The target is an AraC family transcriptional regulator from Bacteroidaceae, possibly a single domain of it: MIETLPSGIRLKNLIQSQHTEILSREKNNDKFLHLYDIGAYWVAFERSACRLNGLFSKSELTLFRVPDCVEYVVMASVPADEAEVCLSEFIILHDGIYRKVRSEHSLPTGDYRHWHEMAVRSVLL

The starting design is a 65-residue minibinder: LSKKRYRPKVIEFDPEKDEMIVYVRDDDGNEYSVVFKGNEISADPSEELKEIVKKDPDFIFFPPR

This is the structural model for those sequences.
């Protein structure tokens, strides 16, 4: 049986090839949930991570650090089977591992920045 | 008895080395790292964790079900 690539390798490959685009999608993201299917789970970053975390209270929050970045990037992860059950009918764009879901809820910058600070503090405890 | 849970906390990525280090914490508060480099996976300091990571592709980011 040809093995599926481990989710950690898929995540590394995603970041290696696409981190600039991922973060660009999150800049001023007030309308969308940007998701990436890395096998065992779907992941989202920053504002999309905040939205995903609001939808799945048991989502895992993980901090992502690169050498030149001052702030942590917050990543949220949800098991793929749970995400598929809840979100697949709301996907408006499906491109390889990328999934786009329209969000009806605004995320004011002040609320997001507060969430980001609390998320970082919570994970580092 | 549930299996020991390992939760990812911090991920460090070095694009020049194509290396991603995931720092995980178990239920007892012990800390470990899992290194993803190229297509290879290694875990320190536990040989048990190394074997678990190889067998369970969702292990690093969610505890076993």
């Amino acid at each position: 049986m040809i093995e599926t690539l481990p989710s950690g390798i898929r995540l590394k490959n995603l970041i290696q090839s696409q981190h600039t685009e991922i973060l660009s999608r999150e800049k001023n993201n007030d309308k969308f949930l940007h998701l990436y299917d890395i096998g065992a789970y779907w992941v989202a970053f920053e504002r999309s991570a905040c939205r995903l975390n609001g939808l799945f209270s048991k989502s895992e929050l993980t901090l992502f650090r690169v050498p030149d970045c001052v702030e942590y990037v917050v990543m949220a992860s949800v098991p793929a089977d749970e995400a598929e059950v809840c979100l697949s009918e709301f996907i408006i764009l499906h491109d390889g591992i990328y999934r786009k879901v329209r969000s009806e809820h605004s995320l004011p910058t002040g609320d997001y920045r507060h969430w980001h600070e609390m998320a970082v503090r919570s994970v580092l405890l | 008895l549930s299996k020991k849970r390992y939760r990812p906390k911090v991920i460090e990525f070095d694009p020049e080395k194509d290396e991603m280090i995931v720092y995980v914490r178990d239920d007892d508060g012990n800390e470990y790292s899992v290194v993803f480099k190229g297509n290879e996976i290694s875990a320190d300091p536990s040989e048990e964790l190394k074997e678990i990571v190889k067998k369970d592709p969702d292990f690093i980011f969610f505890p076993p079900r």

The site combines a helical face with an exposed strand edge. The binder's first strand pairs with the backbone of target L63 and R65, while binder F13, M20, F36 and I41 cover the target from P6 to Q16. A binder loop brings F61 and F62 against target Y41. Nothing here is measured: both the structures and the effects of the mutations are computed predictions.

In round 1, the Y6F/P8A/F59K variant shows unchanged predicted binding. Binder position 6 makes no lasting contact with either ring, position 8 only grazes target L61 and T62, and the new lysine merely brushes target Y41. The starting design remains the incumbent, the best so far and the basis for the next mutation.

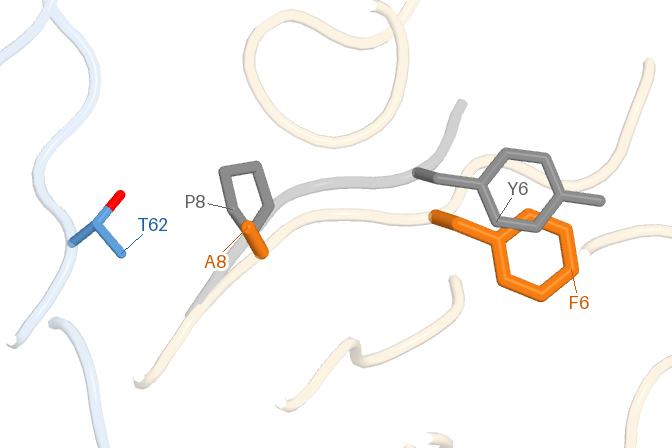
P8A and Y6F are shown with target T62, with old side chains in gray, new ones in orange and target residues in blue. In every panel, a dashed line is a polar contact in that particular model; the text goes by what most predictions agree on, which may be fewer bonds.

With V10I in round 2, the modelled interaction is about as strong as before. The larger side chain settles against target L124, but binder F13 loses its backbone hydrogen bond with target R65 and its contact with target V66. Gain and loss may cancel.

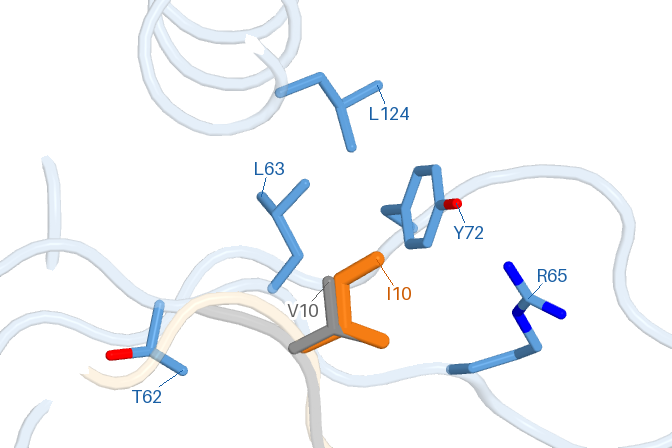
V10I is shown with target T62, L63, R65, Y72 and L124.

P8A alone, in round 3, is predicted to be neutral for binding. Alanine skims target L61 and T62 just as proline does, so the ring appears dispensable in this background.

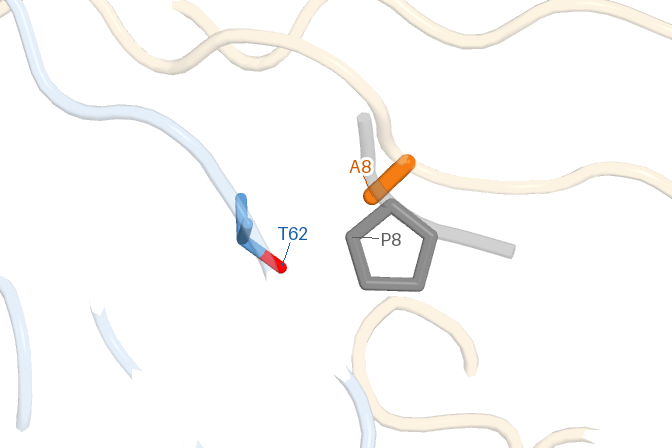
P8A is shown beside target T62.

For E47K in round 4, the computed verdict is a neutral change. This position on the binder's helix has no persistent target partner with either charge. The salt bridge from binder R65 to target E82 disappears, which suggests that it contributes little.

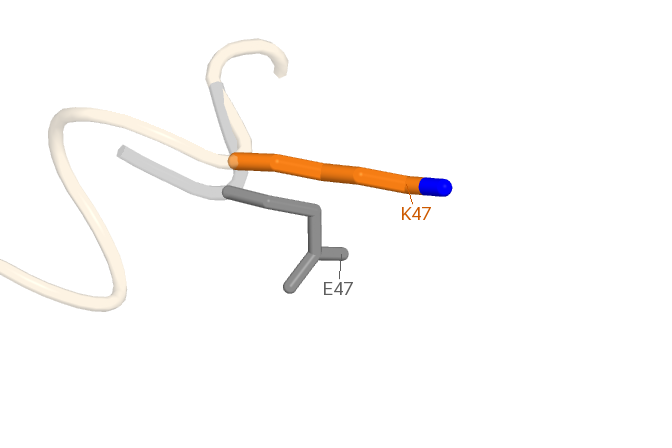
E47K is shown with no target residue near enough to draw.

In round 5, P8A/E12D/F62H is expected to bind about as strongly as the incumbent. Binder A8 stays peripheral, and the shorter D12 still forms the salt bridge with target R65. Binder H62 retains phenylalanine's contacts with target Y41, E60 and P79 and hydrogen-bonds to the backbone of target S77, so a polar ring seems acceptable here.

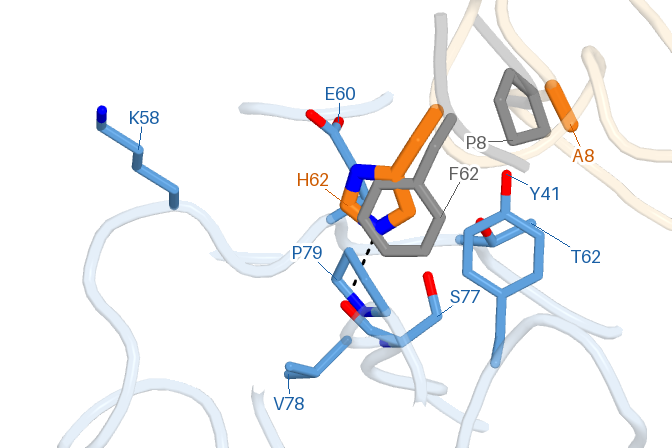
F62H and P8A are shown with target Y41, E60, T62, S77 and P79.

The K9D/D18T/R65K variant of round 6 shows reduced predicted binding. Binder K9 pairs with the backbone of target L63 and lies against target V123, whereas aspartate hardly reaches either. The other mutations remove salt bridges to target K12 and E82. Since the E82 bridge is lost harmlessly in round 4, suspicion falls on binder positions 9 and 18.

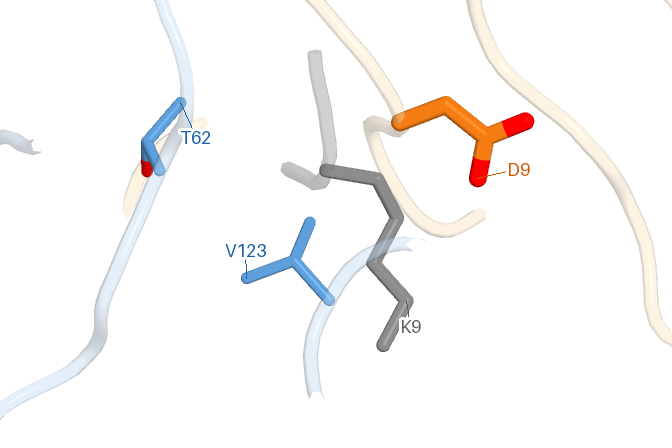
K9D is shown with target T62 and V123.

Round 7 brings E19D/F36A/F62M, and the modelled interaction is undermined. Binder F36 spreads across target G8, I9 and K12, but alanine reaches only K12. Methionine at binder position 62 keeps only target Y41, and position 19 stays marginal. Lost aromatic surface is a plausible cause, though the mutations cannot be separated.

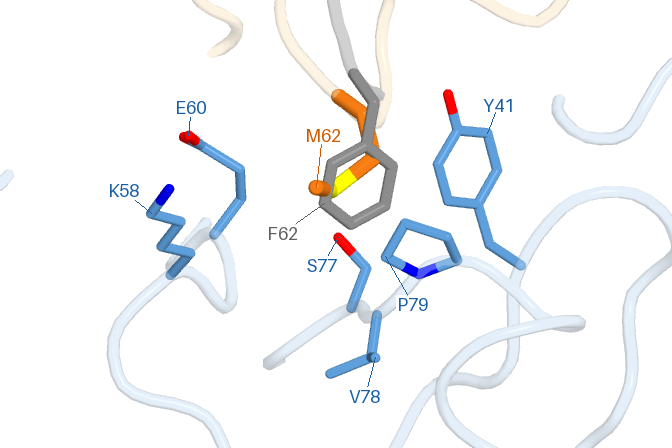
F62M is shown with target Y41, E60, S77, V78 and P79.

V10I/R25E/F62H, in round 8, is predicted to benefit binding. Binder I10 now nestles among target R65, Y72 and L124, while H62 rests on target Y41 alone. Binder R25's hydrogen bond to the backbone of target L125 goes, and binder K9 takes up bonds to the backbones of target L124 and L125. Perhaps removing the arginine lets the lysine move in. Neither V10I nor F62H brings a gain in earlier rounds, but R25E is not isolated, so the credit belongs to the combination. This variant becomes the incumbent.

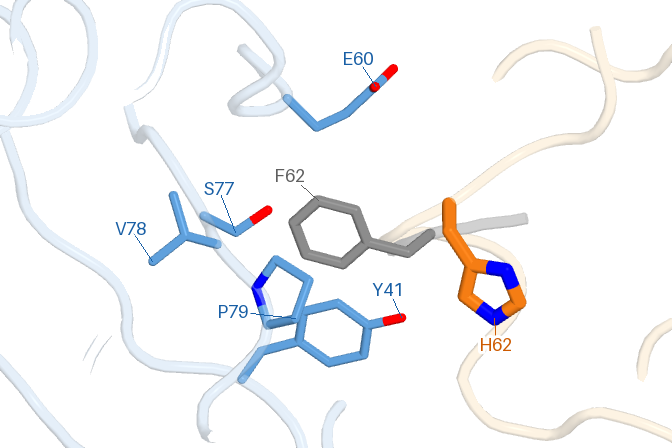
F62H is shown with target Y41, E60, S77, V78 and P79.

For F59K in round 9, the prediction is a setback. The lysine only brushes target Y41, yet contacts around it shift: binder F61 loses target S7 and I38, although binder D58 and H62 gain contacts. Binder I10 also leaves target R65. The phenylalanine has no stable target contact itself and may support the loop, a role that would depend on background, given round 1.

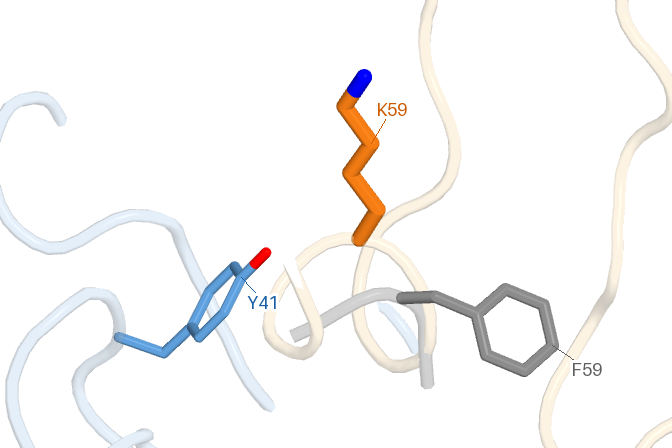
F59K is shown beside target Y41.

In round 10, E19L/I41Y/D58N is expected to bind less strongly than the incumbent. Binder I41 touches target P6 and I9, whereas tyrosine keeps only P6. Asparagine preserves the aspartate's hydrogen bonds to target S7, and binder L19 stays at the margin. The cost may come from uncovering target I9, or from binder K9 letting go of target L124.

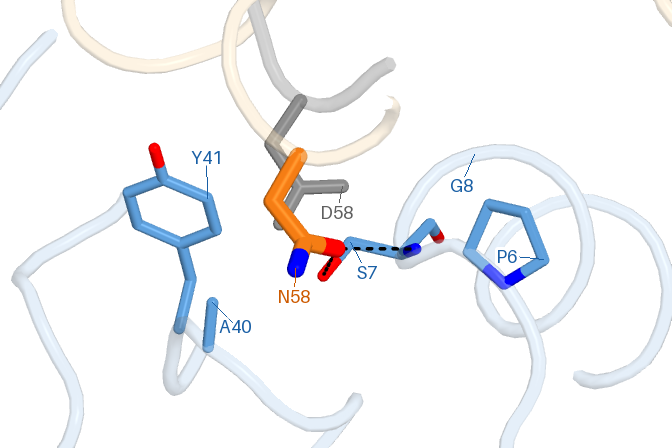
D58N is shown with target P6, S7, G8, A40 and Y41.

The I10M/E19Y/N39L variant of round 11 shows weaker computed binding. Methionine trades target L124 for target L63, and binder K9 loses its hydrogen bonds to target L124 and L125. Binder positions 19 and 39 make only glancing contact before and after. A branched isoleucine may hold the end of the target chain better than a flexible methionine.

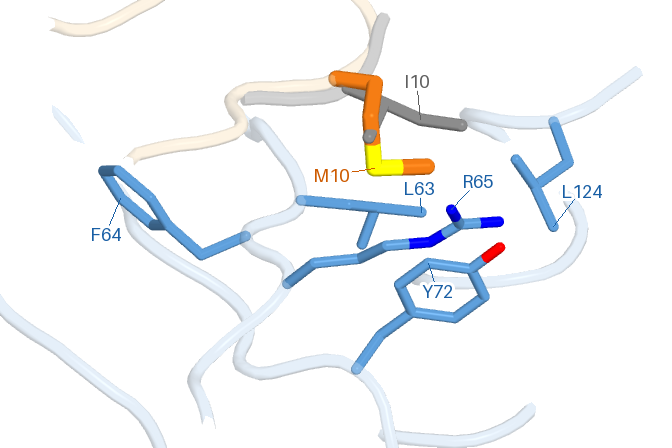
I10M is shown with target L63, F64, R65, Y72 and L124.

Due to M20G/F36R/I41L in round 12, the predicted interaction is weakened. Glycine abandons methionine's contacts with target G8, L11 and K12, and leucine fails to hold target P6 and I9. Arginine hydrogen-bonds to the backbone of target G8 but also gives up target I9. A polar bond is probably poor compensation for so much nonpolar packing.

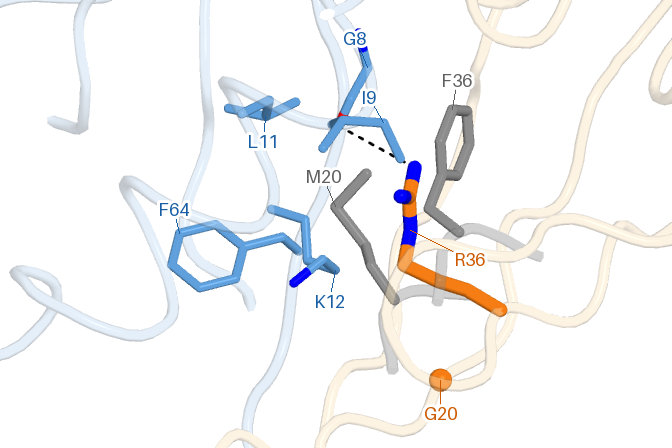
F36R and M20G are shown with target G8, I9, L11, K12 and F64.

D18A, in round 13, is predicted to be beneficial relative to the incumbent. The aspartate lies against target K12 and Q16 and forms a salt bridge with that lysine, while alanine scarcely meets either. Binder D58 also loses a hydrogen bond to target S7. These contacts do not explain the gain, though an exposed salt bridge can fail to repay the cost of shedding water. The mutation is carried forward, and it makes K9D the likelier culprit in round 6.

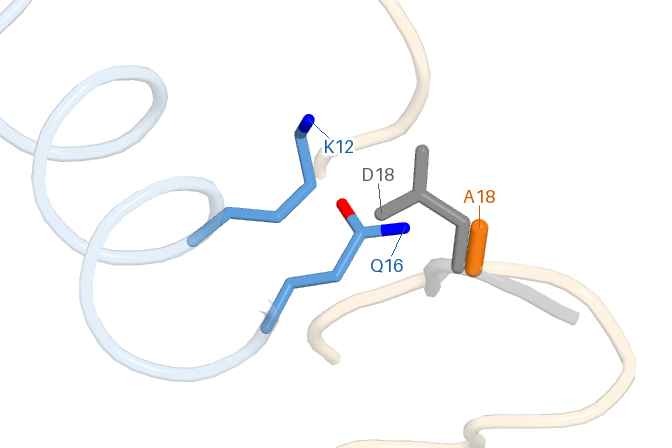
D18A is shown with target K12 and Q16.

For I11L/F13M/K37E in round 14, the computed result is a large setback. Leucine keeps the strand pairing and the contacts with target T62 and F64. Methionine retains target I15 and Q16, adding target K12 and a backbone bond to target R65, and binder position 37 remains peripheral. Binder K9 loses its bond to target L125, but the contacts hardly account for so large a drop.

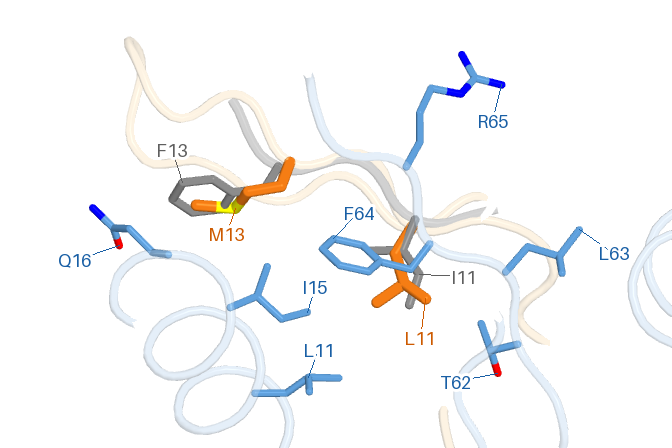
I11L and F13M are shown with target I15, Q16, T62, L63, F64 and R65.

In round 15, P8A is expected to bind far less strongly than the incumbent. Proline has no settled target contact here, and alanine grazes target L61 and T62. Next door, however, binder K9 loses its bonds to target L124 and L125, and binder I10 leaves target Y72. The same mutation is neutral in round 3, before those contacts form, so proline's rigidity may matter only once it has this arrangement to support.

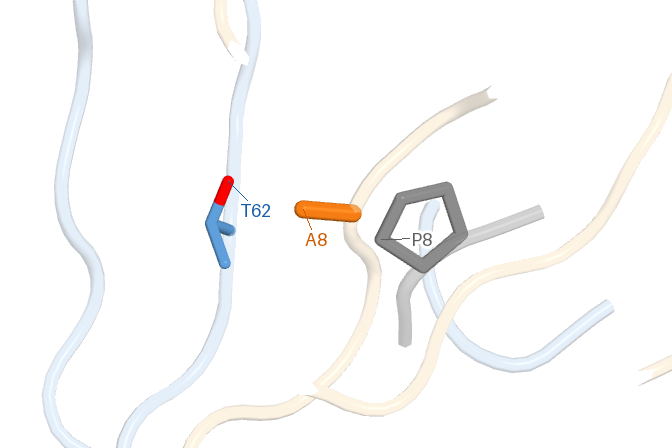
P8A is shown next to target T62.

The M20Y/F36Q/I41P variant of round 16 shows greatly reduced predicted binding. The original side chains cover target P6, G8, I9, L11 and K12, but the variant cannot be placed reliably on the target, so its contacts are unknown. Crowding by tyrosine, a polar glutamine and a proline within a strand could each contribute.

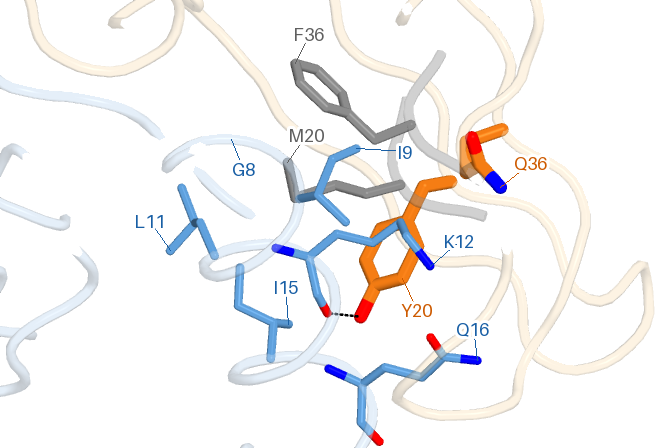
M20Y and F36Q are shown with target G8, I9, L11, K12, I15 and Q16.

The best design overall is the round 13 incumbent, V10I/D18A/R25E/F62H, which has a confidently modelled interface and is predicted to be far better than the start: LSKKRYRPKIIEFDPEKAEMIVYVEDDDGNEYSVVFKGNEISADPSEELKEIVKKDPDFIFHPPR

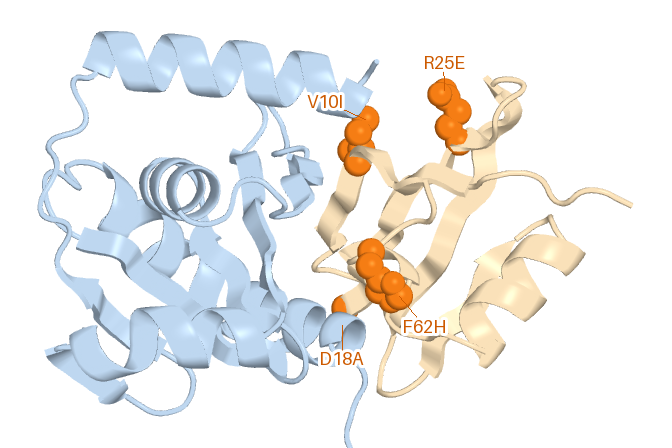
The whole final complex is shown with the target in pale blue, the binder in pale orange and the side chains that differ from the start as orange spheres.

The predictions favor a binder that pairs with the target's strand edge and covers the neighboring helix with nonpolar side chains. On the binder's first strand, I11 supplies the backbone pairing, an acid at position 12 meets target R65, and F13 lies on target I15 and Q16. A lysine at 9 and a branched hydrophobic residue at 10 engage target V123 to L125, apparently helped by binder P8 and perhaps E25. Over the target helix, the preferred binder set is M20, aromatic F36 and branched I41, with alanine favored over aspartate at 18. In the binder loop, D58 and F61 hold target S7 and Y41, and position 62 tolerates histidine.

The predictions disfavor variants that shrink or add polarity to the binder's hydrophobic patch, reverse the charge at 9, or replace I11 and F13 even conservatively, although these all come from combined mutations. They also favor keeping binder P8 and F59, which make almost no contact yet are costly to replace in the improved interface.